# Nanobody design against a DUF6482 family protein from Alteromonadaceae

Target sequence: MRYKLSVVVSKQVSIDLLEVQSFESNVYLVKLTINGVEGLLYGDTDSPVRFMSANQIRETFENNAIQDAYLIHQSYYDEMIGNPPSANEPMRIPFSMSLPY

Starting nanobody (the binder, numbered sequentially): EVQLVESGGGLVRAGGSLRLSCAASLRIPIRSIVAFGWFRQDPGKEREFVAAIRWKSGGTSYPDSVKGRFTISKDNARNAVYLQMNNLKPEDTAVYYCAVGYIFSRDPEYYEYWGQGTQVTVSS

Predicted complex (target, then binder):
Amino acid sequence: MRYKLSVVVSKQVSIDLLEVQSFESNVYLVKLTINGVEGLLYGDTDSPVRFMSANQIRETFENNAIQDAYLIHQSYYDEMIGNPPSANEPMRIPFSMSLPY
Amino acid sequence: EVQLVESGGGLVRAGGSLRLSCAASLRIPIRSIVAFGWFRQDPGKEREFVAAIRWKSGGTSYPDSVKGRFTISKDNARNAVYLQMNNLKPEDTAVYYCAVGYIFSRDPEYYEYWGQGTQVTVSS
């Protein structure tokens, strides 16, 4: 499932779960669950939206109601060798949607 | 839906100044807008980032090529942004586009709405 950024934000869609996926240094992806349906956040391209900081995500979704949010660290090493990381579960950390300001 | 109208372009000698204006003609998504940006495009090239401003806080971003010469500013009451361009050089010649988006970014991919552009020509 793909969620379009402009629709989610402009219509202030209620979000059940927002997951910040740490991908590389200074690159974050966002996965949304809305009414039990999970999907990555996309813009107008065939690529997921790339955020450059956690604060960009908080800023973008400031006006959406978000039930829960987490930061997920994923391992590139396990993906590169082609095996599911059964022994290395992704770390899930509560993610505050509050802006520091 | 948002429509953006640029104005203020023209012909100017090198070393001169111009002030571009951009106004949003519709207001429905303005509460969700995070960024206004200015981009420029030479014939046959990709759009180049020129300036952006955070709509709410007023924080700004510029590439090194224009930093110190160009200033973006906003007027929230008029749903408008401005680009003051000083010490213009022939390489600043381009069509200048105003854009708005939901992410504060230098990447034109993340801007949802675009104006039609205004020509700036800088003669030597």
């Amino acid at each position: 499932m793909r969620y379009k950024l402009s629709v989610v934000v402009s219509k202030q869609v209620s979000i059940d779960l927002l997951e910040v996926q740490s991908f590389e240094s200074n690159v974050y992806l966002v996965k949304l669950t809305i009414n039990g349906v999970e999907g990555l956040l996309y813009g107008d391209t065939d690529s997921p939206v790339r955020f450059m900081s956690a604060n960009q995500i908080r800023e973008t979704f400031e006006n959406n109601a978000i039930q829960d949010a987490y930061l997920i660290h994923q391992s590139y090493y396990d993906e590169m060798i082609g095996n599911p990381p059964s022994a290395n579960e992704p770390m899930r950390i509560p993610f505050s949607m509050s802006l520091p300001y | 839906e948002v429509q953006l109208v640029e104005s203020g372009g023209g012909l100017v000698r090198a070393g001169g100044s111009l002030r571009l204006s951009c106004a949003a003609s519709l207001r429905i998504p303005i509460r969700s807008i995070v960024a206004f940006g200015w981009f420029r495009q030479d014939p046959g090239k990709e759009r180049e980032f020129v300036a952006a401003i955070r709509w709410k806080s007023g924080g700004t971003s510029y590439p090194d090529s224009v930093k110190g010469r160009f200033t973006i500013s906003k007027d929230n009451a008029r749903n408008a942004v401005y680009l003051q361009m000083n010490n213009l050089k022939p390489e600043d010649t381009a069509v200048y586009y105003c854009a708005v988006g939901y992410i504060f970014s230098r990447d034109p991919e993340y801007y949802e709405y675009w104006g039609q552009g205004t020509q700036v020509t800088v003669s030597s």

All structures and outcomes here were predicted by computation, and none was measured in an experiment.

## Charged side chains of the three CDRs

Round 1 changed the binder's Arg54 to Asn and Glu112 to Lys, and predicted binding was greatly diminished relative to the parent, the best design so far. Arg54 in CDR2 had formed a salt bridge with target Glu59, while Glu112 in CDR3 had rested against target Ser6, near the like-charged Asp44. The variant could not be placed reliably. Losing the bridge may have hurt, but the two changes could not be separated.

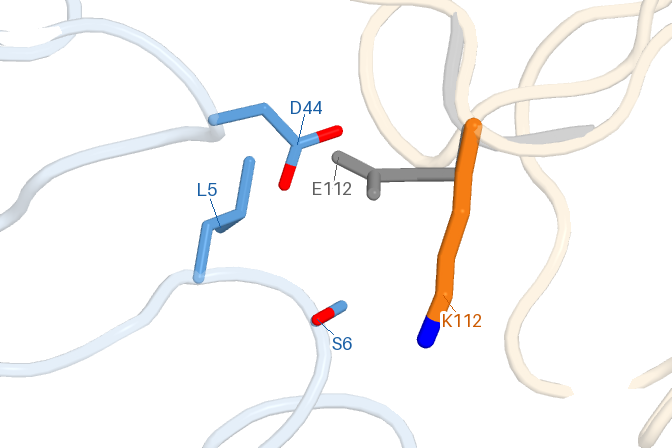
Glu112 to Lys, laid onto the parent's pose near target Leu5, Ser6 and Asp44, with the old side chain gray, the new one orange and target residues blue. Here and below, any dashes link polar atoms that lie close in one sampled model; the description keeps to bonds found in a majority of the models.

In round 2, Arg31 to Tyr with Phe104 to Gln appeared highly detrimental to predicted binding. Arg31 in CDR1 and Phe104 in CDR3 had made backbone hydrogen bonds to target Asn63 and Gln56, respectively. The variant's position was uncertain, and neither change could yet be singled out.

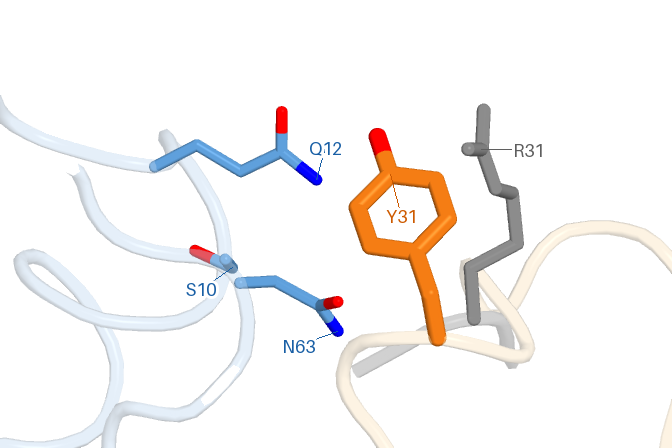
Arg31 to Tyr, with target Ser10, Gln12 and Asn63.

With Arg31 to Met in place in round 3, the target was predicted to be engaged worse than by the parent. Methionine could in principle have kept the backbone bond to target Asn63, but no dependable pose emerged. This spot may have preferred a polar side chain.

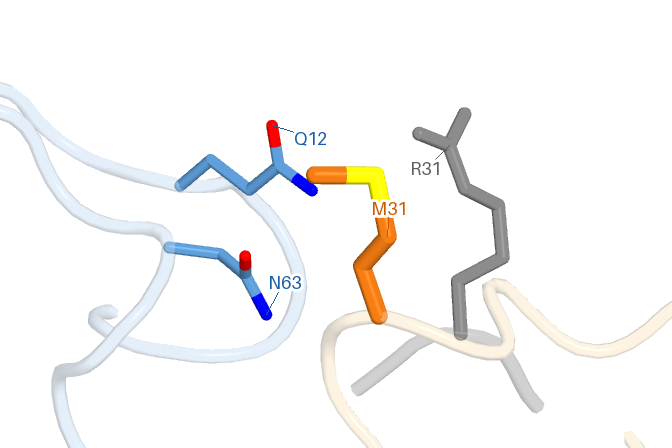
Arg31 to Met, with target Gln12 and Asn63.

## The CDR3 aromatics and the helical face

Round 4, Tyr102 to Leu, greatly destabilized the modelled complex. This CDR3 tyrosine had covered Leu5, Ser6 and Val9 on a target helix and made a backbone hydrogen bond to target Thr60. Leucine gave no trustworthy pose, perhaps because a smaller, branched side chain could not replace the flat ring.

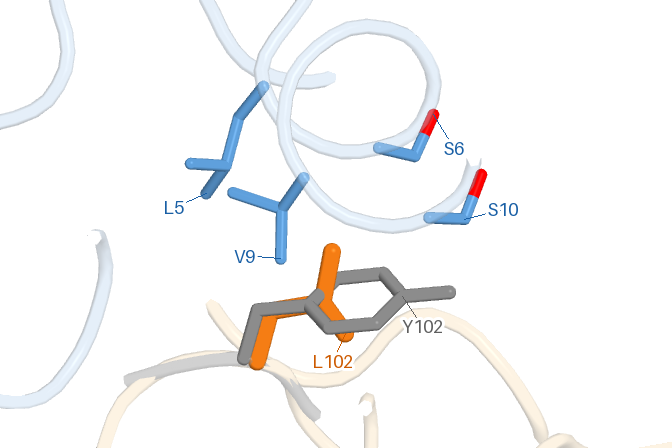
Tyr102 to Leu, laid onto the parent's pose beside target Leu5, Ser6, Val9 and Ser10.

In the presence of Phe104 to Ser, round 5, predicted binding appeared much weaker, and the binder's placement became unclear. Phe104's only steady contact had been its backbone bond to target Gln56, which did not explain the loss. The ring may have helped to shape CDR3.

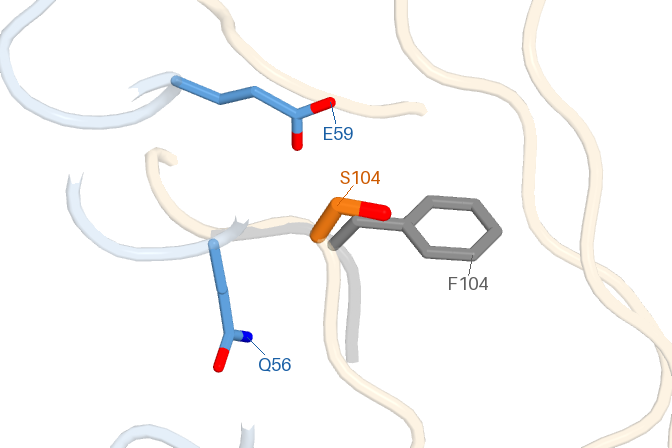
Phe104 to Ser, with target Gln56 and Glu59.

Round 6's Glu112 to Ile appeared detrimental to computed binding. It removed a negative charge near target Asp44, yet the binding mode became uncertain. Any relief of repulsion seemed outweighed by the cost of a branched, nonpolar group beside target Ser6.

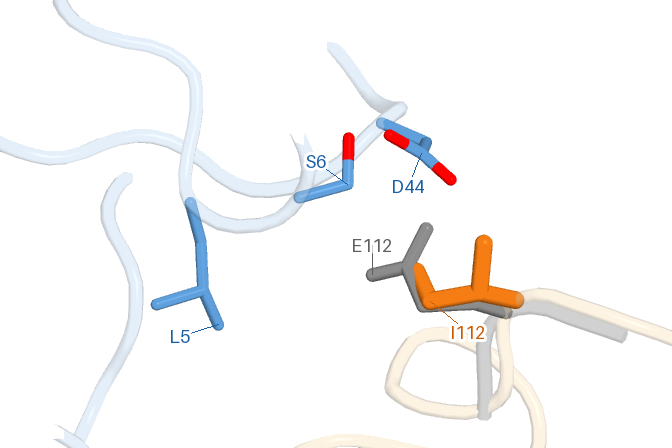
Glu112 to Ile, with target Leu5, Ser6 and Asp44.

With Val34 to Asn in round 7, the modelled binder engaged the target far worse than the parent did. Val34 in CDR1 had lain against target Glu59, the salt-bridge partner of binder Arg54. Asparagine left the pose unresolved, suggesting that a compact nonpolar group fitted better here, even next to an acid.

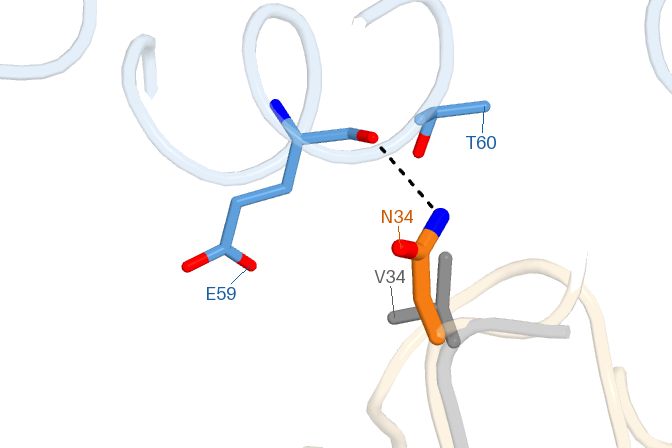
Val34 to Asn, with target Glu59 and Thr60.

Round 8, Phe104 to Val, strongly destabilized the predicted complex. The backbone bond to target Gln56 could not be assessed because the placement was unreliable. Valine is nonpolar, so hydrophobicity alone was apparently not enough at this position.

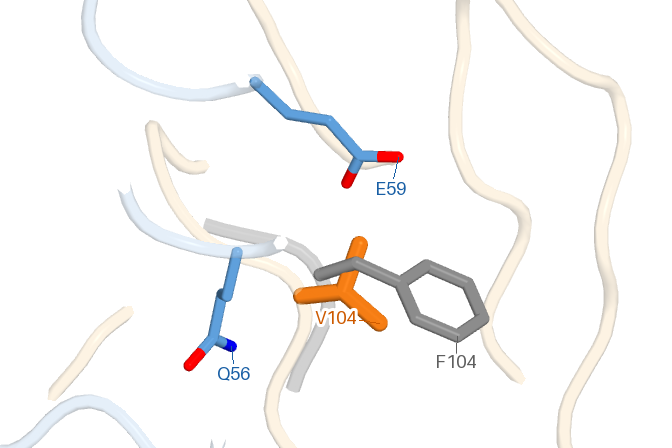
Phe104 to Val, with target Gln56 and Glu59.

In the presence of Phe104 to Gln alone, round 9, predicted binding fell sharply. This longer, polar side chain also gave no settled arrangement at target Gln56. The change was therefore sufficient to cause a loss like that of round 2, leaving the effect of Tyr31 unknown.

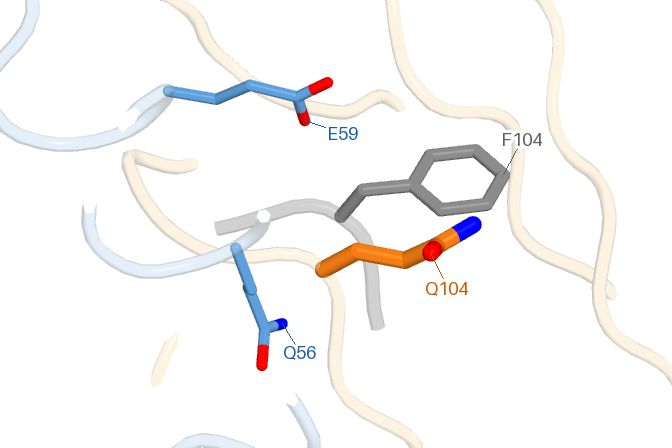
Phe104 to Gln, with target Gln56 and Glu59.

In round 10, Tyr102 to Phe appeared beneficial to predicted binding, and the variant became the parent. The ring kept its contacts with target Leu5, Ser6 and Val9, added Ser10, and retained the backbone bond to Thr60. Dropping the hydroxyl may have let it sit more snugly on the helix.

Elsewhere, binder Ile28 reached target Ser10, and Arg31 hydrogen-bonded to target Gln12 and settled against Asn63. Binder Ser32 lost its bond to the backbone of target Val9, and Tyr110 lost contact with target Val49.

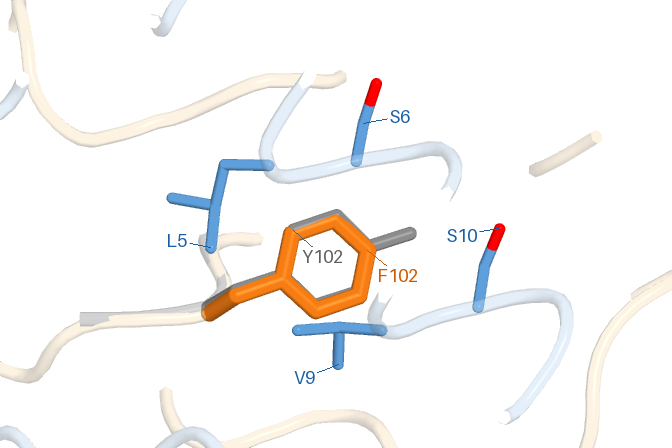
Tyr102 to Phe, with target Leu5, Ser6, Val9 and Ser10.

## Polar contacts along the target's loops and Gln56

With Arg31 to Asn and Phe104 to Tyr in round 11, the target was predicted to be engaged about as well as by the parent, which was retained. Asn31 reproduced arginine's contacts with target Gln12 and Asn63, so these did not require a positive charge. Tyr104 kept the backbone bond to target Gln56, and binder Ile103 gained contact with that residue.

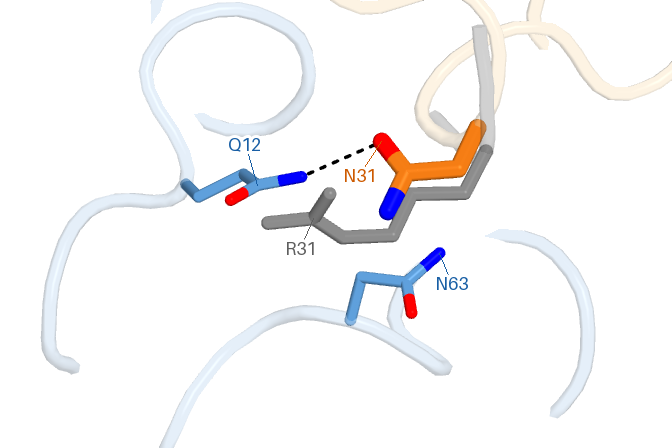
Arg31 to Asn, with target Gln12 and Asn63.

Round 12, Tyr110 to Lys, severely destabilized the computed complex. Tyr110 in CDR3 had hydrogen-bonded to the backbone of target Arg50. Lysine can also donate such a bond, but this variant had no well-defined pose. Losing the ring or adding positive charge near an arginine may have been costly in this parent.

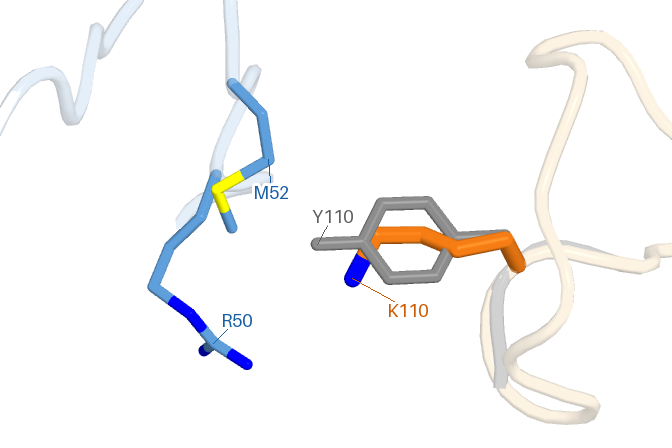
Tyr110 to Lys, laid onto the parent's pose beside target Arg50 and Met52.

In the presence of Phe104 to Tyr alone, round 13, predicted binding appeared greatly diminished. The backbone bond to target Gln56 survived, and only binder Phe102's contact with target Ser10 was lost, which hardly explained so large a drop. The same change had been tolerated alongside Asn31, so its effect seemed to depend on context.

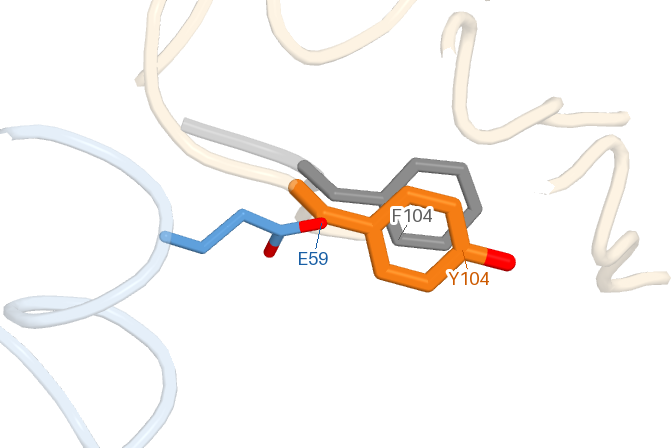
Phe104 to Tyr, with target Glu59.

Round 14's Glu112 to Asp appeared inconsequential for predicted binding and was not kept. The shorter acid lost contact with target Ser6 and remained close to Asp44. Set beside the isoleucine result, this suggested that polarity or charge mattered more than touching Ser6.

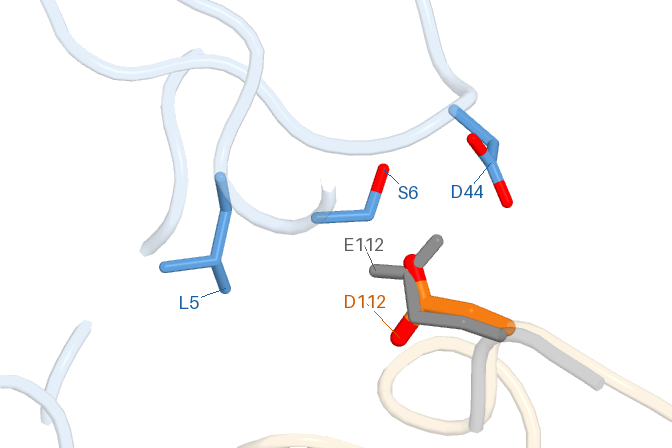
Glu112 to Asp, with target Leu5, Ser6 and Asp44.

## The surface from target Ser6 to Gln12

With Ser32 to Thr in round 15, the target was predicted to be engaged better than by the parent, and the change was carried forward. Serine in CDR1 had touched only target Val9, whereas threonine also reached Ser10 and Gln12. Its extra methyl group probably filled space at the end of the helix. Binder Lys56 also came to rest against target Glu62, and Ile103 against target Gln56.

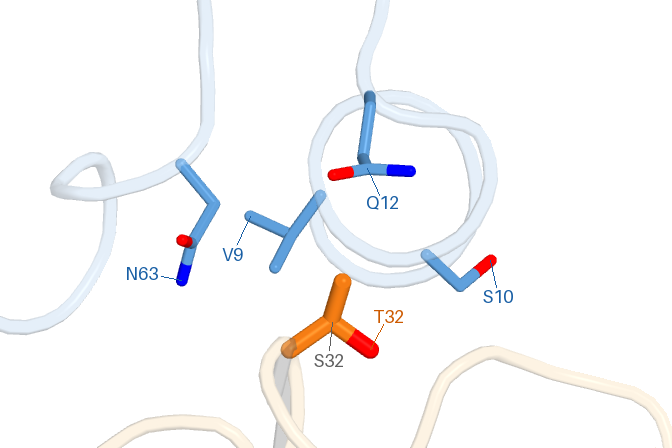
Ser32 to Thr, with target Val9, Ser10, Gln12 and Asn63.

Round 16, Arg31 to Gln, left the modelled complex essentially as stable as before, and the parent stayed. Glutamine kept the backbone bond to target Asn63 but lost the other contact there and the bond to Gln12. Binder Lys56 also lay less closely against target Glu62. These contacts appeared dispensable with a polar residue at 31.

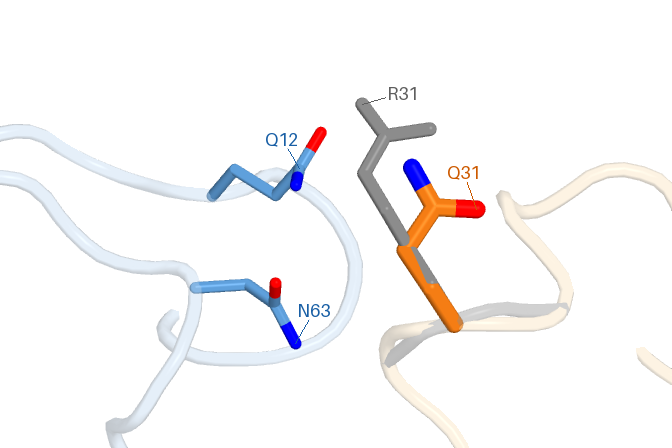
Arg31 to Gln, with target Gln12 and Asn63.

In the presence of Tyr113 to Asp, round 17, predicted binding was far poorer and the pose doubtful. Tyr113 in CDR3 had only grazed target Ser6, too little to account for the result. Its ring may have supported the loop, or a second acid beside binder Glu112 may have been unfavorable.

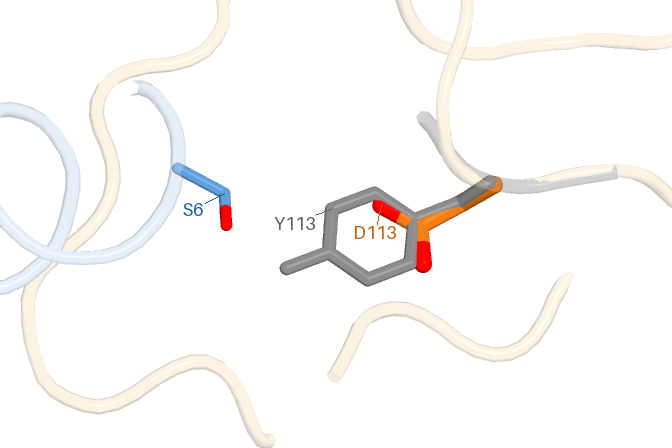
Tyr113 to Asp, laid onto the parent's pose near target Ser6.

In round 18, Pro29 to Met appeared very detrimental to computed binding. Pro29 in CDR1 had just brushed target Ser10 and Gln12, yet the variant could not be positioned with confidence. Proline restricts the backbone and may have held the loop in shape.

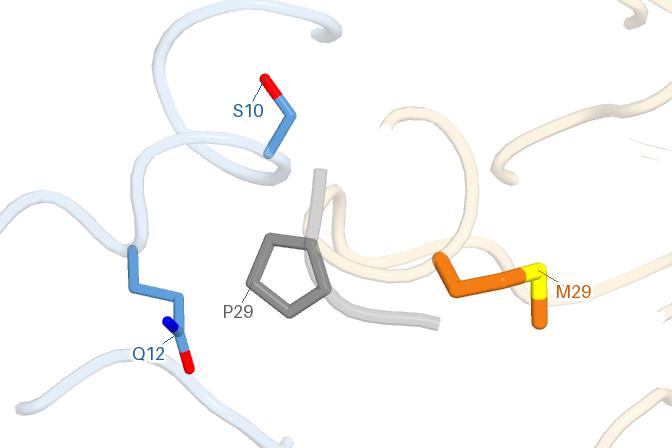
Pro29 to Met, laid onto the parent's pose near target Ser10 and Gln12.

## CDR3 beside target Arg50 and Gln56

With Ser105 to Asp and Tyr110 to Lys in round 19, the target was predicted to be engaged better than by the parent, and both changes were kept. Ser105 had made no consistent target contact, whereas Asp105 hydrogen-bonded to target Gln56. Lys110 preserved tyrosine's bond to the backbone of target Arg50, while binder Lys56 lost its close fit against target Glu62 but kept the salt bridge.

Lys110 alone had fared badly in round 12, so the aspartate may have compensated through its new bond or by balancing the charge. However, the parent had since gained Thr32, and Asp105 was never tried alone.

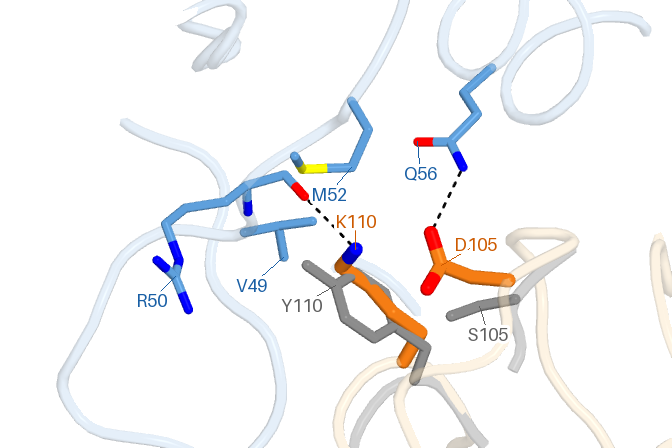
Ser105 to Asp and Tyr110 to Lys, with target Val49, Arg50, Met52 and Gln56.

## The interface as a whole

The round 19 design was the best overall, carrying Ser32 to Thr, Tyr102 to Phe, Ser105 to Asp and Tyr110 to Lys. Its interface was modelled with confidence, and it was predicted to bind far better than the starting nanobody.

Final sequence: EVQLVESGGGLVRAGGSLRLSCAASLRIPIRTIVAFGWFRQDPGKEREFVAAIRWKSGGTSYPDSVKGRFTISKDNARNAVYLQMNNLKPEDTAVYYCAVGFIFDRDPEKYEYWGQGTQVTVSS

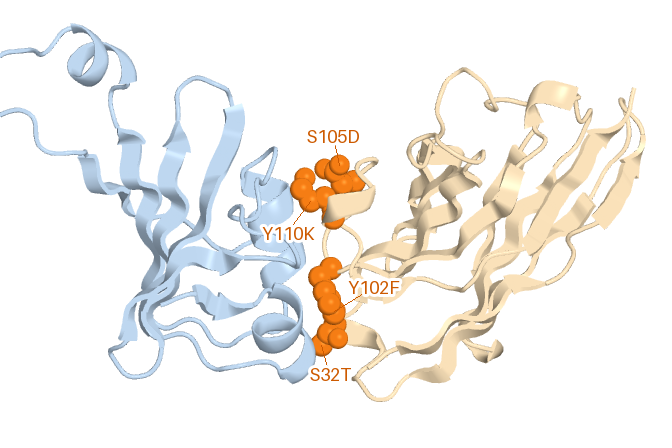
The final complex, with the target pale blue, the binder pale orange and side chains that differ from the start as orange spheres.

The predictions favored close coverage of the target helix bearing Leu5, Ser6, Val9 and Ser10, with phenylalanine at binder position 102 and threonine at 32. Binder Ile28 and Ile103 extended this nonpolar contact, the latter reaching target Phe51. Around it, the favored design paired Arg54 with target Glu59 and Lys56 with target Glu62, and kept Val34 against Glu59. It offered hydrogen bonds to target Gln56 and the Arg50 backbone from Asp105 and Lys110, which were supported only as a pair.

The predictions also favored a polar residue at binder position 31 and an acid at 112, despite nearby target Asp44. They argued against nonpolar replacements at those two sites, leucine at 102, asparagine at 34 and lysine at 110 on its own. Pro29, Phe104 and Tyr113 were best left in place, although their side chains made little direct contact with the target.